A surface that mixes arginines with exposed aromatic rings poses an awkward chemical problem: a binder has to cover nonpolar atoms without stranding the charges beside them. The site in this case lay across the strands and loops of a DUF5994 family protein from an unclassified Streptomyces. All structures and outcomes described here were computed, and none came from a binding experiment.

Target sequence: MPIGSMQATRPGAEEGPVRVRLVRRDLGPHWLDGVWWPRSHDLGKGLPGLLAALDERWPGISRITVSGPMWRMGPQEFRFGGRNIHINRAAATPRPNTICLVSYGVGRCDLLVVPPGATPDEARRLMDSVVGSDGARAGCPPR

Starting minibinder, 68 residues: MIIVKFKNGSELEIHLSQEEGKSTYRAVFVYIRPNGERDYPQIFEDLSEKEALQIVKDEIAYFRRRTQ

The binder met the target with its fourth strand, the flanking loops and its helix. A script made each variant by editing the current lead, initially the starting design, and compared the two. Edits came in threes, so no outcome could be assigned to one alone.

The first variant changed aspartate 39 to glycine, glutamate 51 to arginine and tyrosine 62 to arginine, and was predicted to be strongly deleterious. It could not be placed reliably on the target. Binder Glu51 had formed a salt bridge with target Arg63, and binder Tyr62 had grazed target Arg108, so both new arginines probably faced like charges.

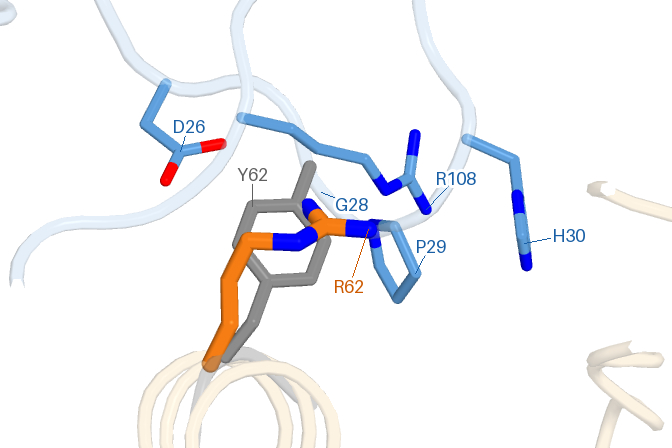
Tyrosine 62 to arginine, overlaid on the earlier pose near target Pro29, His30 and Arg108, with the old side chain gray, the new one orange and target residues blue. The close-ups each come from a single predicted structure, whose polar contacts are dashed; the text goes by what most predictions agree on, which may be fewer bonds.

Arginine 33 to glutamine, isoleucine 43 to valine and glutamine 54 to methionine were together expected to hurt. Met54 lay against target Tyr104 as the glutamine had, position 33 traded a marginal contact with target Pro29 for one with Arg143, and position 43 stayed disengaged. These contacts did not explain the decline.

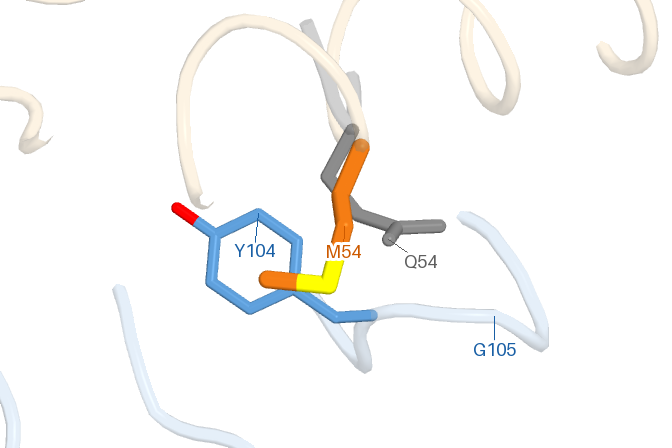
Glutamine 54 to methionine beside target Tyr104 and Gly105.

Changing tyrosine 31 to threonine, proline 41 to tryptophan and aspartate 58 to leucine was predicted to weaken binding. Leu58 replaced a hydrogen bond to the target's Gly105 backbone with packing against Tyr104 and Gly107, while Trp41 still met target Pro94. Binder Tyr40 moved from Pro94 to target Trp31 and Arg108, and binder Gln42 lost its hydrogen bonds. That rearrangement may have outweighed the new packing.

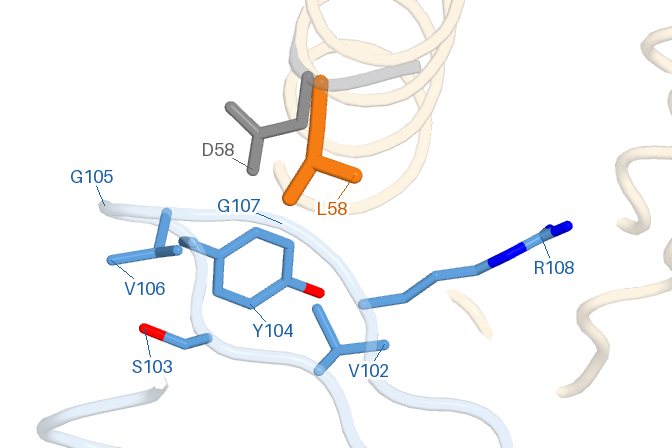
Aspartate 58 to leucine near target Tyr104, Gly105 and Gly107.

With glutamine 42 to leucine, phenylalanine 44 to methionine and aspartate 58 to glutamate, predicted binding weakened sharply. No dependable complex emerged. Binder Gln42 had hydrogen-bonded to target Arg95 and Arg108, which leucine cannot do, and binder Phe44 had covered target Cys100 and Val102. A flexible methionine may have been a poor substitute for that flat ring.

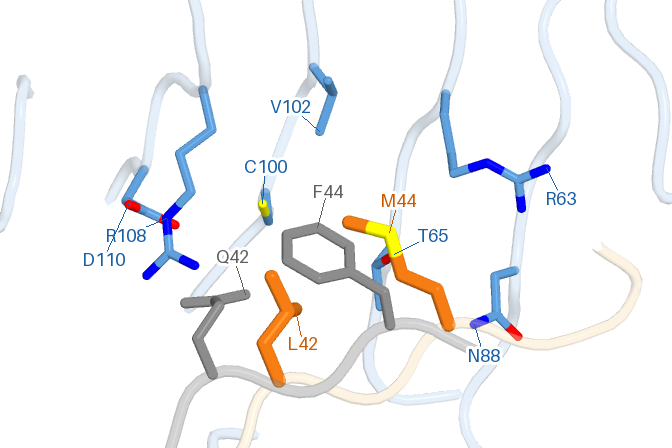
Glutamine 42 to leucine and phenylalanine 44 to methionine near target Cys100, Val102 and Arg108.

Arginine 33 to serine, glutamate 59 to arginine and tyrosine 62 to isoleucine were expected to hurt badly, and left the binding mode uncertain. Binder Glu59 had paired with target Arg108, so reversing its charge plausibly turned attraction into repulsion, while the neighboring ring at 62 disappeared too.

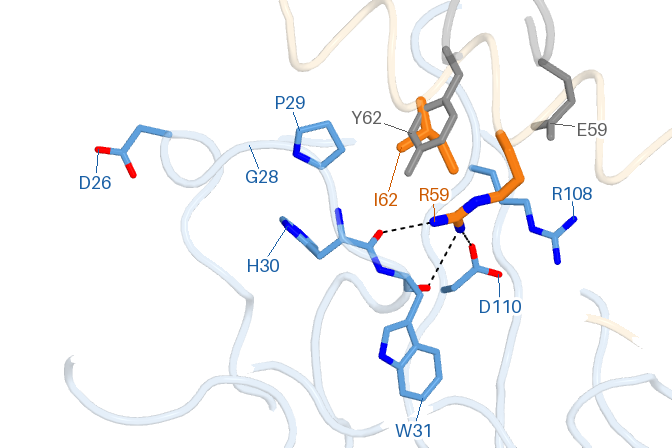
Glutamate 59 to arginine and tyrosine 62 to isoleucine near target Trp31, Arg108 and Asp110.

The next variant combined glutamate 59 to glycine, phenylalanine 63 to aspartate and arginine 66 to isoleucine. It was predicted to be highly deleterious. The pose shifted, and none of the new residues held a steady contact. Salt bridges from binder Glu59 to target Arg108 and from binder Arg66 to target Asp26 were gone, and glycine may also have loosened the helix.

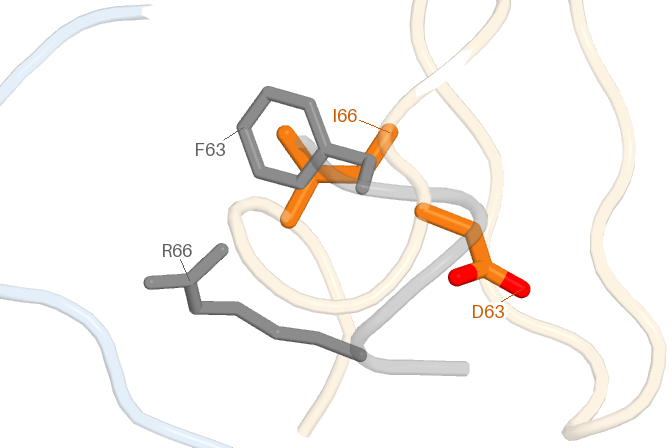
Arginine 66 to isoleucine and phenylalanine 63 to aspartate, with the old binder overlaid on the new pose and no target residue close enough to draw.

Tyrosine 40 to phenylalanine, aspartate 58 to arginine and phenylalanine 63 to isoleucine were predicted to weaken binding greatly. The model found no convincing placement. Binder Tyr40 had rested on target Pro94, and binder Phe63 had only brushed Arg108. The likelier problem was Arg58, which removed the aspartate's backbone hydrogen bond and brought positive charge near target Arg108.

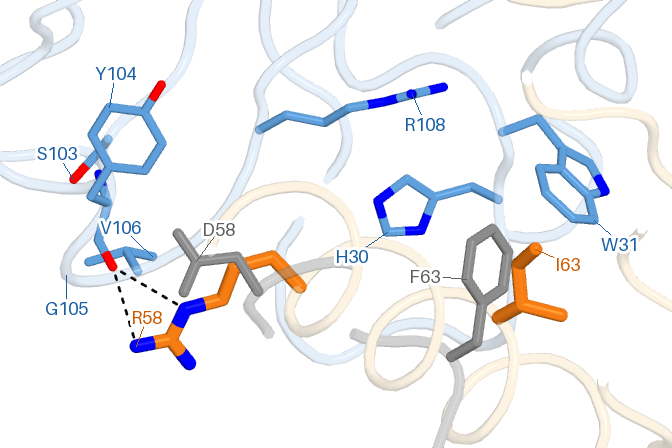
Aspartate 58 to arginine and phenylalanine 63 to isoleucine near target Trp31, Gly105 and Arg108.

Arginine 33 to histidine, aspartate 46 to serine and glutamate 59 to asparagine were predicted to be beneficial, and this variant became the current lead. Ser46 kept the backbone hydrogen bond to target Arg63 but left His86, Asn59 held target Arg108 by a hydrogen bond instead of a salt bridge, and His33 made no lasting contact. Binder Tyr40 settled against target Ala92 and Thr93, and binder Gln42 against Pro94, although binder Glu51 lost its polar links. The gain may have come from this reseating.

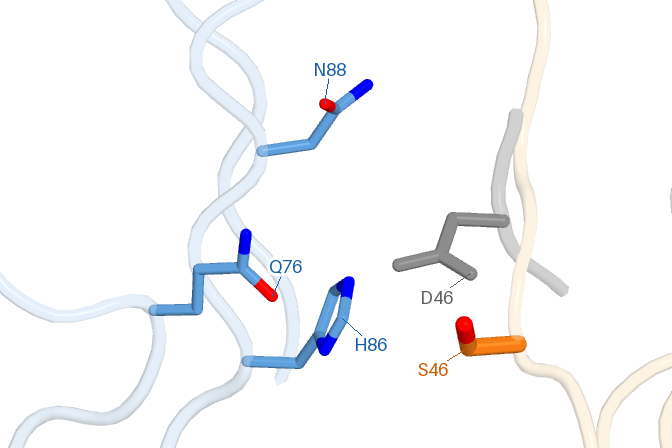
Aspartate 46 to serine near target His86 and Asn88.

On this lead, tyrosine 40 to isoleucine, glutamate 51 to isoleucine and arginine 66 to tyrosine were expected to hurt severely. The complex became ill-defined. Binder Tyr40 and Glu51 had been packing against the target, while Arg66 had bonded to the target's His30 backbone, leaned on Trp31 and paired with Asp33. Tyrosine could offer a ring there, but no matching charge.

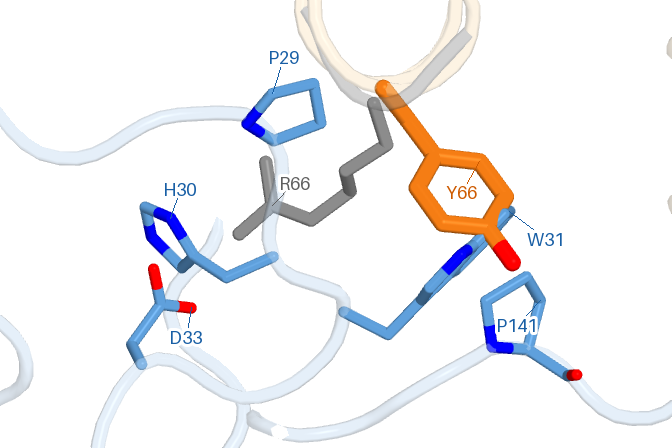
Arginine 66 to tyrosine, overlaid on the earlier pose near target His30, Trp31 and Asp33.

For asparagine 35 to serine, phenylalanine 44 to leucine and glutamate 51 to leucine, the prediction was much weaker binding, with no trustworthy pose. Binder Asn35 had been out of contact. Leucine probably covered less of target Arg63, Cys100 and Val102 than Phe44 had, and at 51, beside target Tyr104, it offered no charge to complement Arg63.

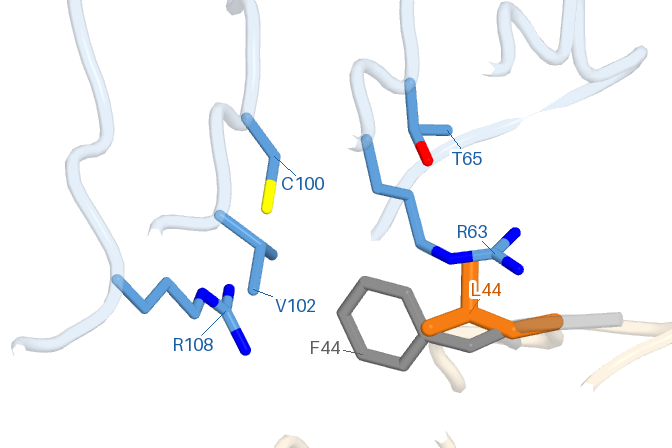
Phenylalanine 44 to leucine, overlaid on the earlier pose near target Arg63, Cys100 and Val102.

A variant carrying isoleucine 43 to tyrosine, leucine 47 to glutamate and tyrosine 62 to glutamate was predicted to be very deleterious. It docked differently, with the Tyr43 backbone bonded to that of target Arg95. Glu47 lost the leucine's contact with target Arg63, and Glu62 kept target Arg108 but gave up Trp31 and Asp110. Adding acids near arginines apparently did not make up for lost packing.

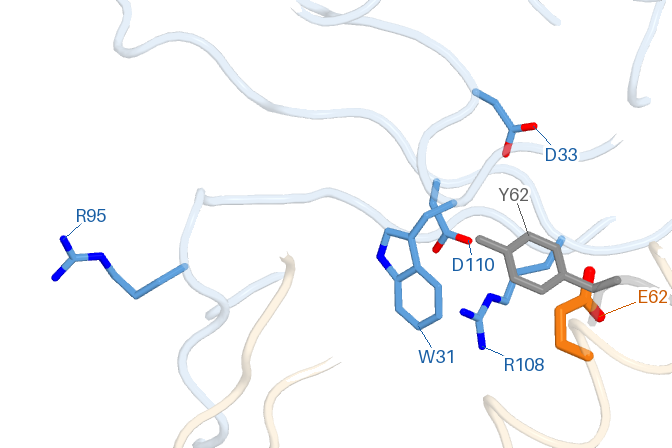
Tyrosine 62 to glutamate near target Trp31, Arg108 and Asp110.

Glutamate 37 to lysine, aspartate 58 to glutamate and arginine 65 to leucine were expected to hurt considerably. Glu58 kept the bond to the target's Gly105 backbone and added contact with Tyr104, while positions 37 and 65 remained peripheral. Binder Glu51 regained its polar links and binder Phe44 slipped off target Val102. Such modest changes left the large drop unexplained.

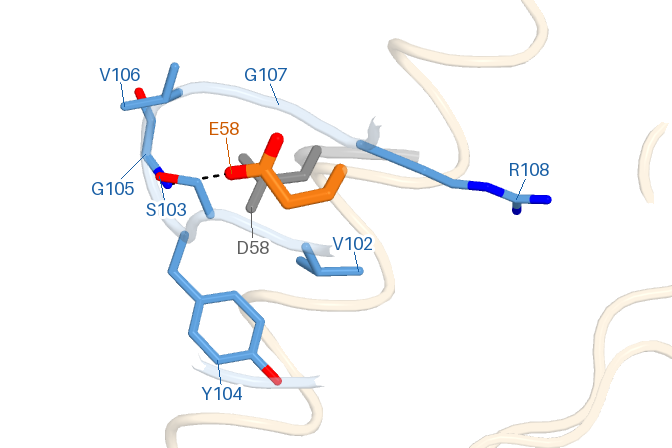
Aspartate 58 to glutamate beside target Tyr104 and Gly105.

Glutamate 45 to asparagine, aspartate 58 to isoleucine and tyrosine 62 to phenylalanine were predicted to strengthen binding, and were carried forward in the new current lead. Ile58 exchanged the backbone hydrogen bond for packing against target Tyr104, Gly107 and Arg108. Phe62 stayed against target Arg108 and Asp110 without the hydroxyl's bond to Trp31. Asn45 retained hydrogen bonds to target Arg63 and His86 but released Asn88, and binder Glu51 recovered its salt bridge to Arg63. Nonpolar cover around Arg108 may have contributed, though leucine at 58 had accompanied a decline in another background.

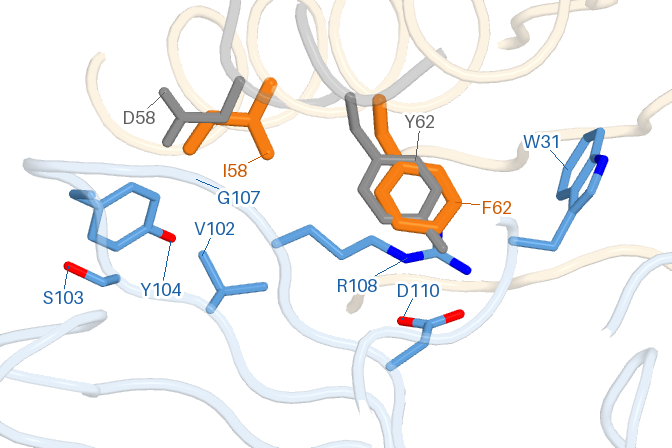
Aspartate 58 to isoleucine and tyrosine 62 to phenylalanine near target Tyr104, Gly107, Arg108 and Asp110.

Tyrosine 40 to proline, glutamine 42 to methionine and phenylalanine 63 to tyrosine were predicted to be neutral, so the lead stood. Position 40 moved from target Ala92 and Thr93 to Pro94, Met42 reached beyond Pro94 to target Thr65 and Cys100, and Tyr63 kept the ring contact with target Trp31. Gains and losses may have cancelled.

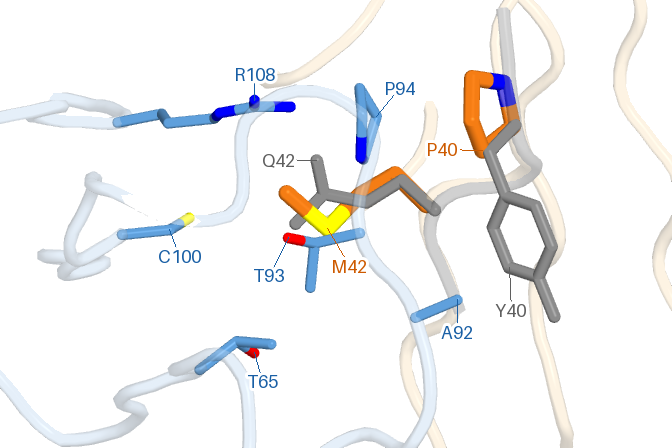
Glutamine 42 to methionine and tyrosine 40 to proline near target Thr65, Pro94 and Cys100.

Next came phenylalanine 44 to tryptophan, leucine 47 to tryptophan and isoleucine 58 to phenylalanine, which were predicted to weaken binding drastically. No reliable arrangement was found. Binder Phe44 and Leu47 had both pressed against target Arg63, and Ile58 had fitted between target Tyr104 and Arg108. Enlarging them all probably crowded the interface.

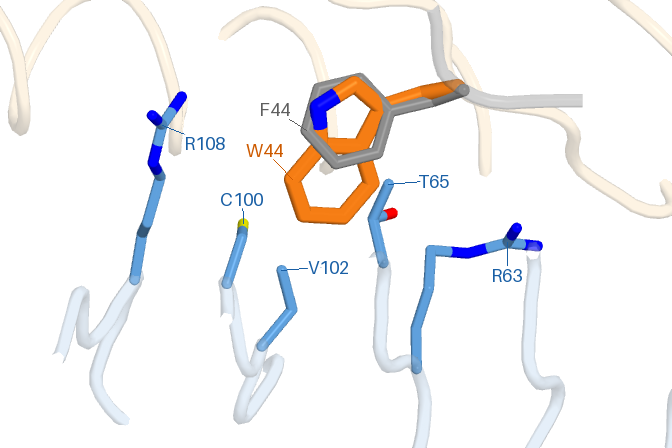
Phenylalanine 44 to tryptophan, overlaid on the earlier pose near target Arg63, Cys100 and Val102.

Aspartate 39 to tyrosine, leucine 47 to phenylalanine and arginine 65 to isoleucine were expected to hurt greatly, with the pose again unresolved. The first edit removed a salt bridge that binder Asp39 now made with target Arg143. A rigid ring at 47 may also have fitted target Arg63 less well than leucine.

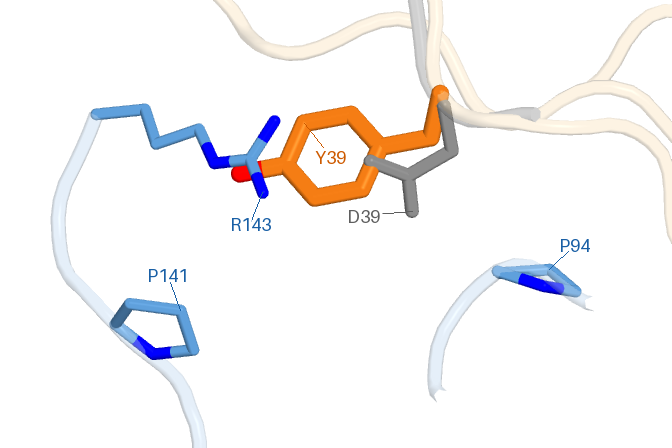
Aspartate 39 to tyrosine, overlaid on the earlier pose near target Pro94 and Arg143.

Proline 41 to phenylalanine, glutamine 42 to tyrosine and phenylalanine 62 to leucine were predicted to be markedly deleterious. Phe41 took over target Pro94 from position 42, and Leu62 reached target Arg108 but not Asp110. Binder Arg66 paired with Asp110 instead, at the price of approaching the like-charged Arg108, and binder Tyr40 and Ile58 lost packing. The ring at 62 may have helped hold this region in register.

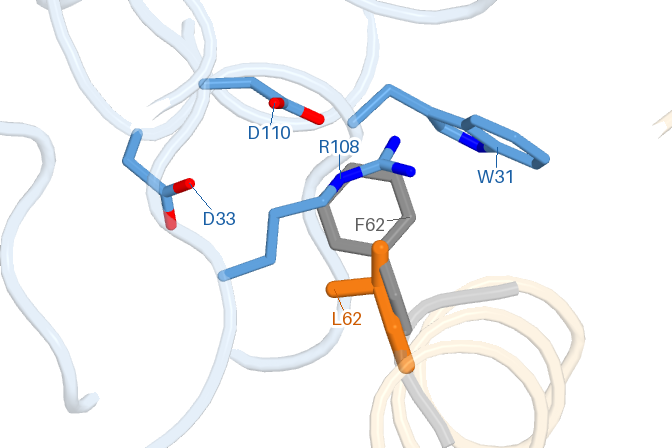
Phenylalanine 62 to leucine near target Arg108 and Asp110.

With phenylalanine 44 to isoleucine, glutamine 54 to isoleucine and phenylalanine 62 to tyrosine, binding was predicted to weaken substantially. Ile44 kept target Arg63 but lost Cys100, Ile54 still met target Tyr104, and Tyr62 restored the bond to the target's Trp31 backbone. Since earlier leads had carried Tyr62, suspicion fell mainly on the missing ring at 44, though Ile54 could not be excluded.

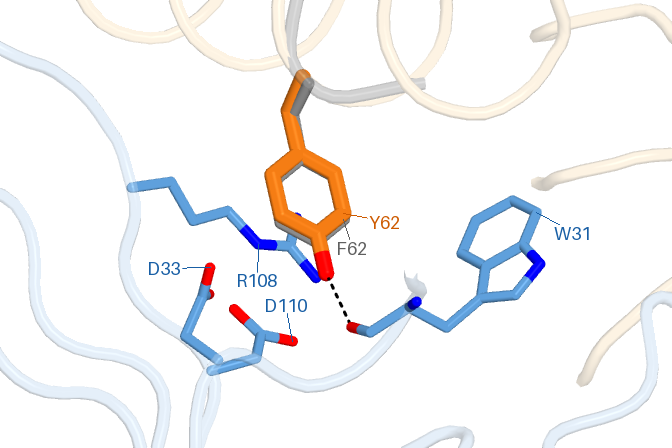
Phenylalanine 62 to tyrosine near target Trp31, Arg108 and Asp110.

Tyrosine 40 to asparagine, glutamine 42 to isoleucine and phenylalanine 62 to tryptophan were expected to make little difference, and were not kept. Asn40 replaced packing with a hydrogen bond to the target's Thr93 backbone, and Ile42 added target Cys100 to its Pro94 contact. Trp62 covered target Arg108 and Asp110 as phenylalanine had, suggesting room for a larger ring.

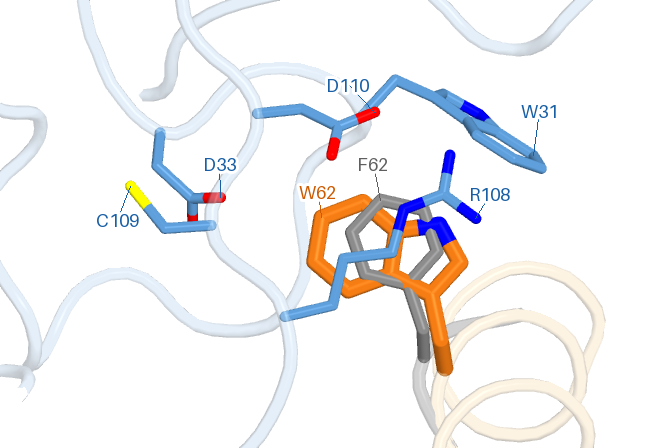
Phenylalanine 62 to tryptophan near target Arg108 and Asp110.

The best design overall therefore carried His33, Asn45, Ser46, Ile58, Asn59 and Phe62. It was predicted to bind far better than the starting design, with a confidently modelled interface.

Final sequence: MIIVKFKNGSELEIHLSQEEGKSTYRAVFVYIHPNGERDYPQIFNSLSEKEALQIVKINIAFFRRRTQ

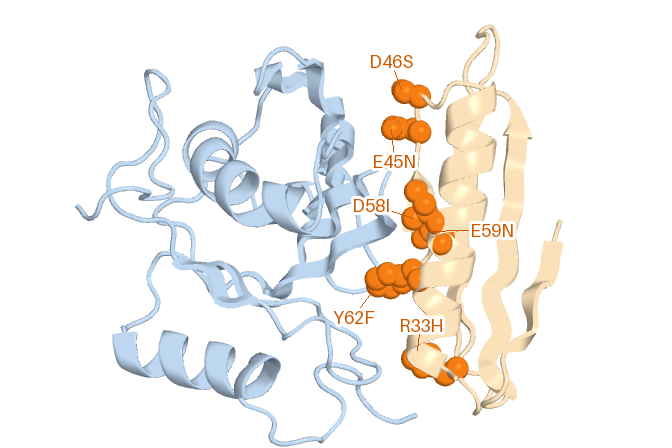
The final complex, with the target pale blue, the binder pale orange and side chains that differ from the start as orange spheres.

The predictions favored a binder that laid close-fitting side chains against target Arg63 and Arg108, with polar partners alongside. Around Arg63, that meant binder Phe44, which also covered target Cys100, together with Leu47, a salt bridge from Glu51 and backbone hydrogen bonds from positions 45 and 46. Every variant that replaced Phe44, Leu47 or Glu51 fared much worse, though always in company with other edits.

On the binder's helix, the predictions favored isoleucine at 58 against target Tyr104 and Arg108, a neutral hydrogen-bonding residue at 59, and an aromatic ring at 62 across target Arg108 and Asp110. They also favored a ring at 63 against target Trp31 and arginine at 66 beside target Asp33. At the edge, binder Glu37 and Asp39 paired with target Arg143, while binder positions 40 and 42 tolerated some quite different side chains. The changes to avoid, on these predictions, were new positive charges facing the target's arginines, extra bulk at 44 or 47, and loss of the ring at 44 or 62.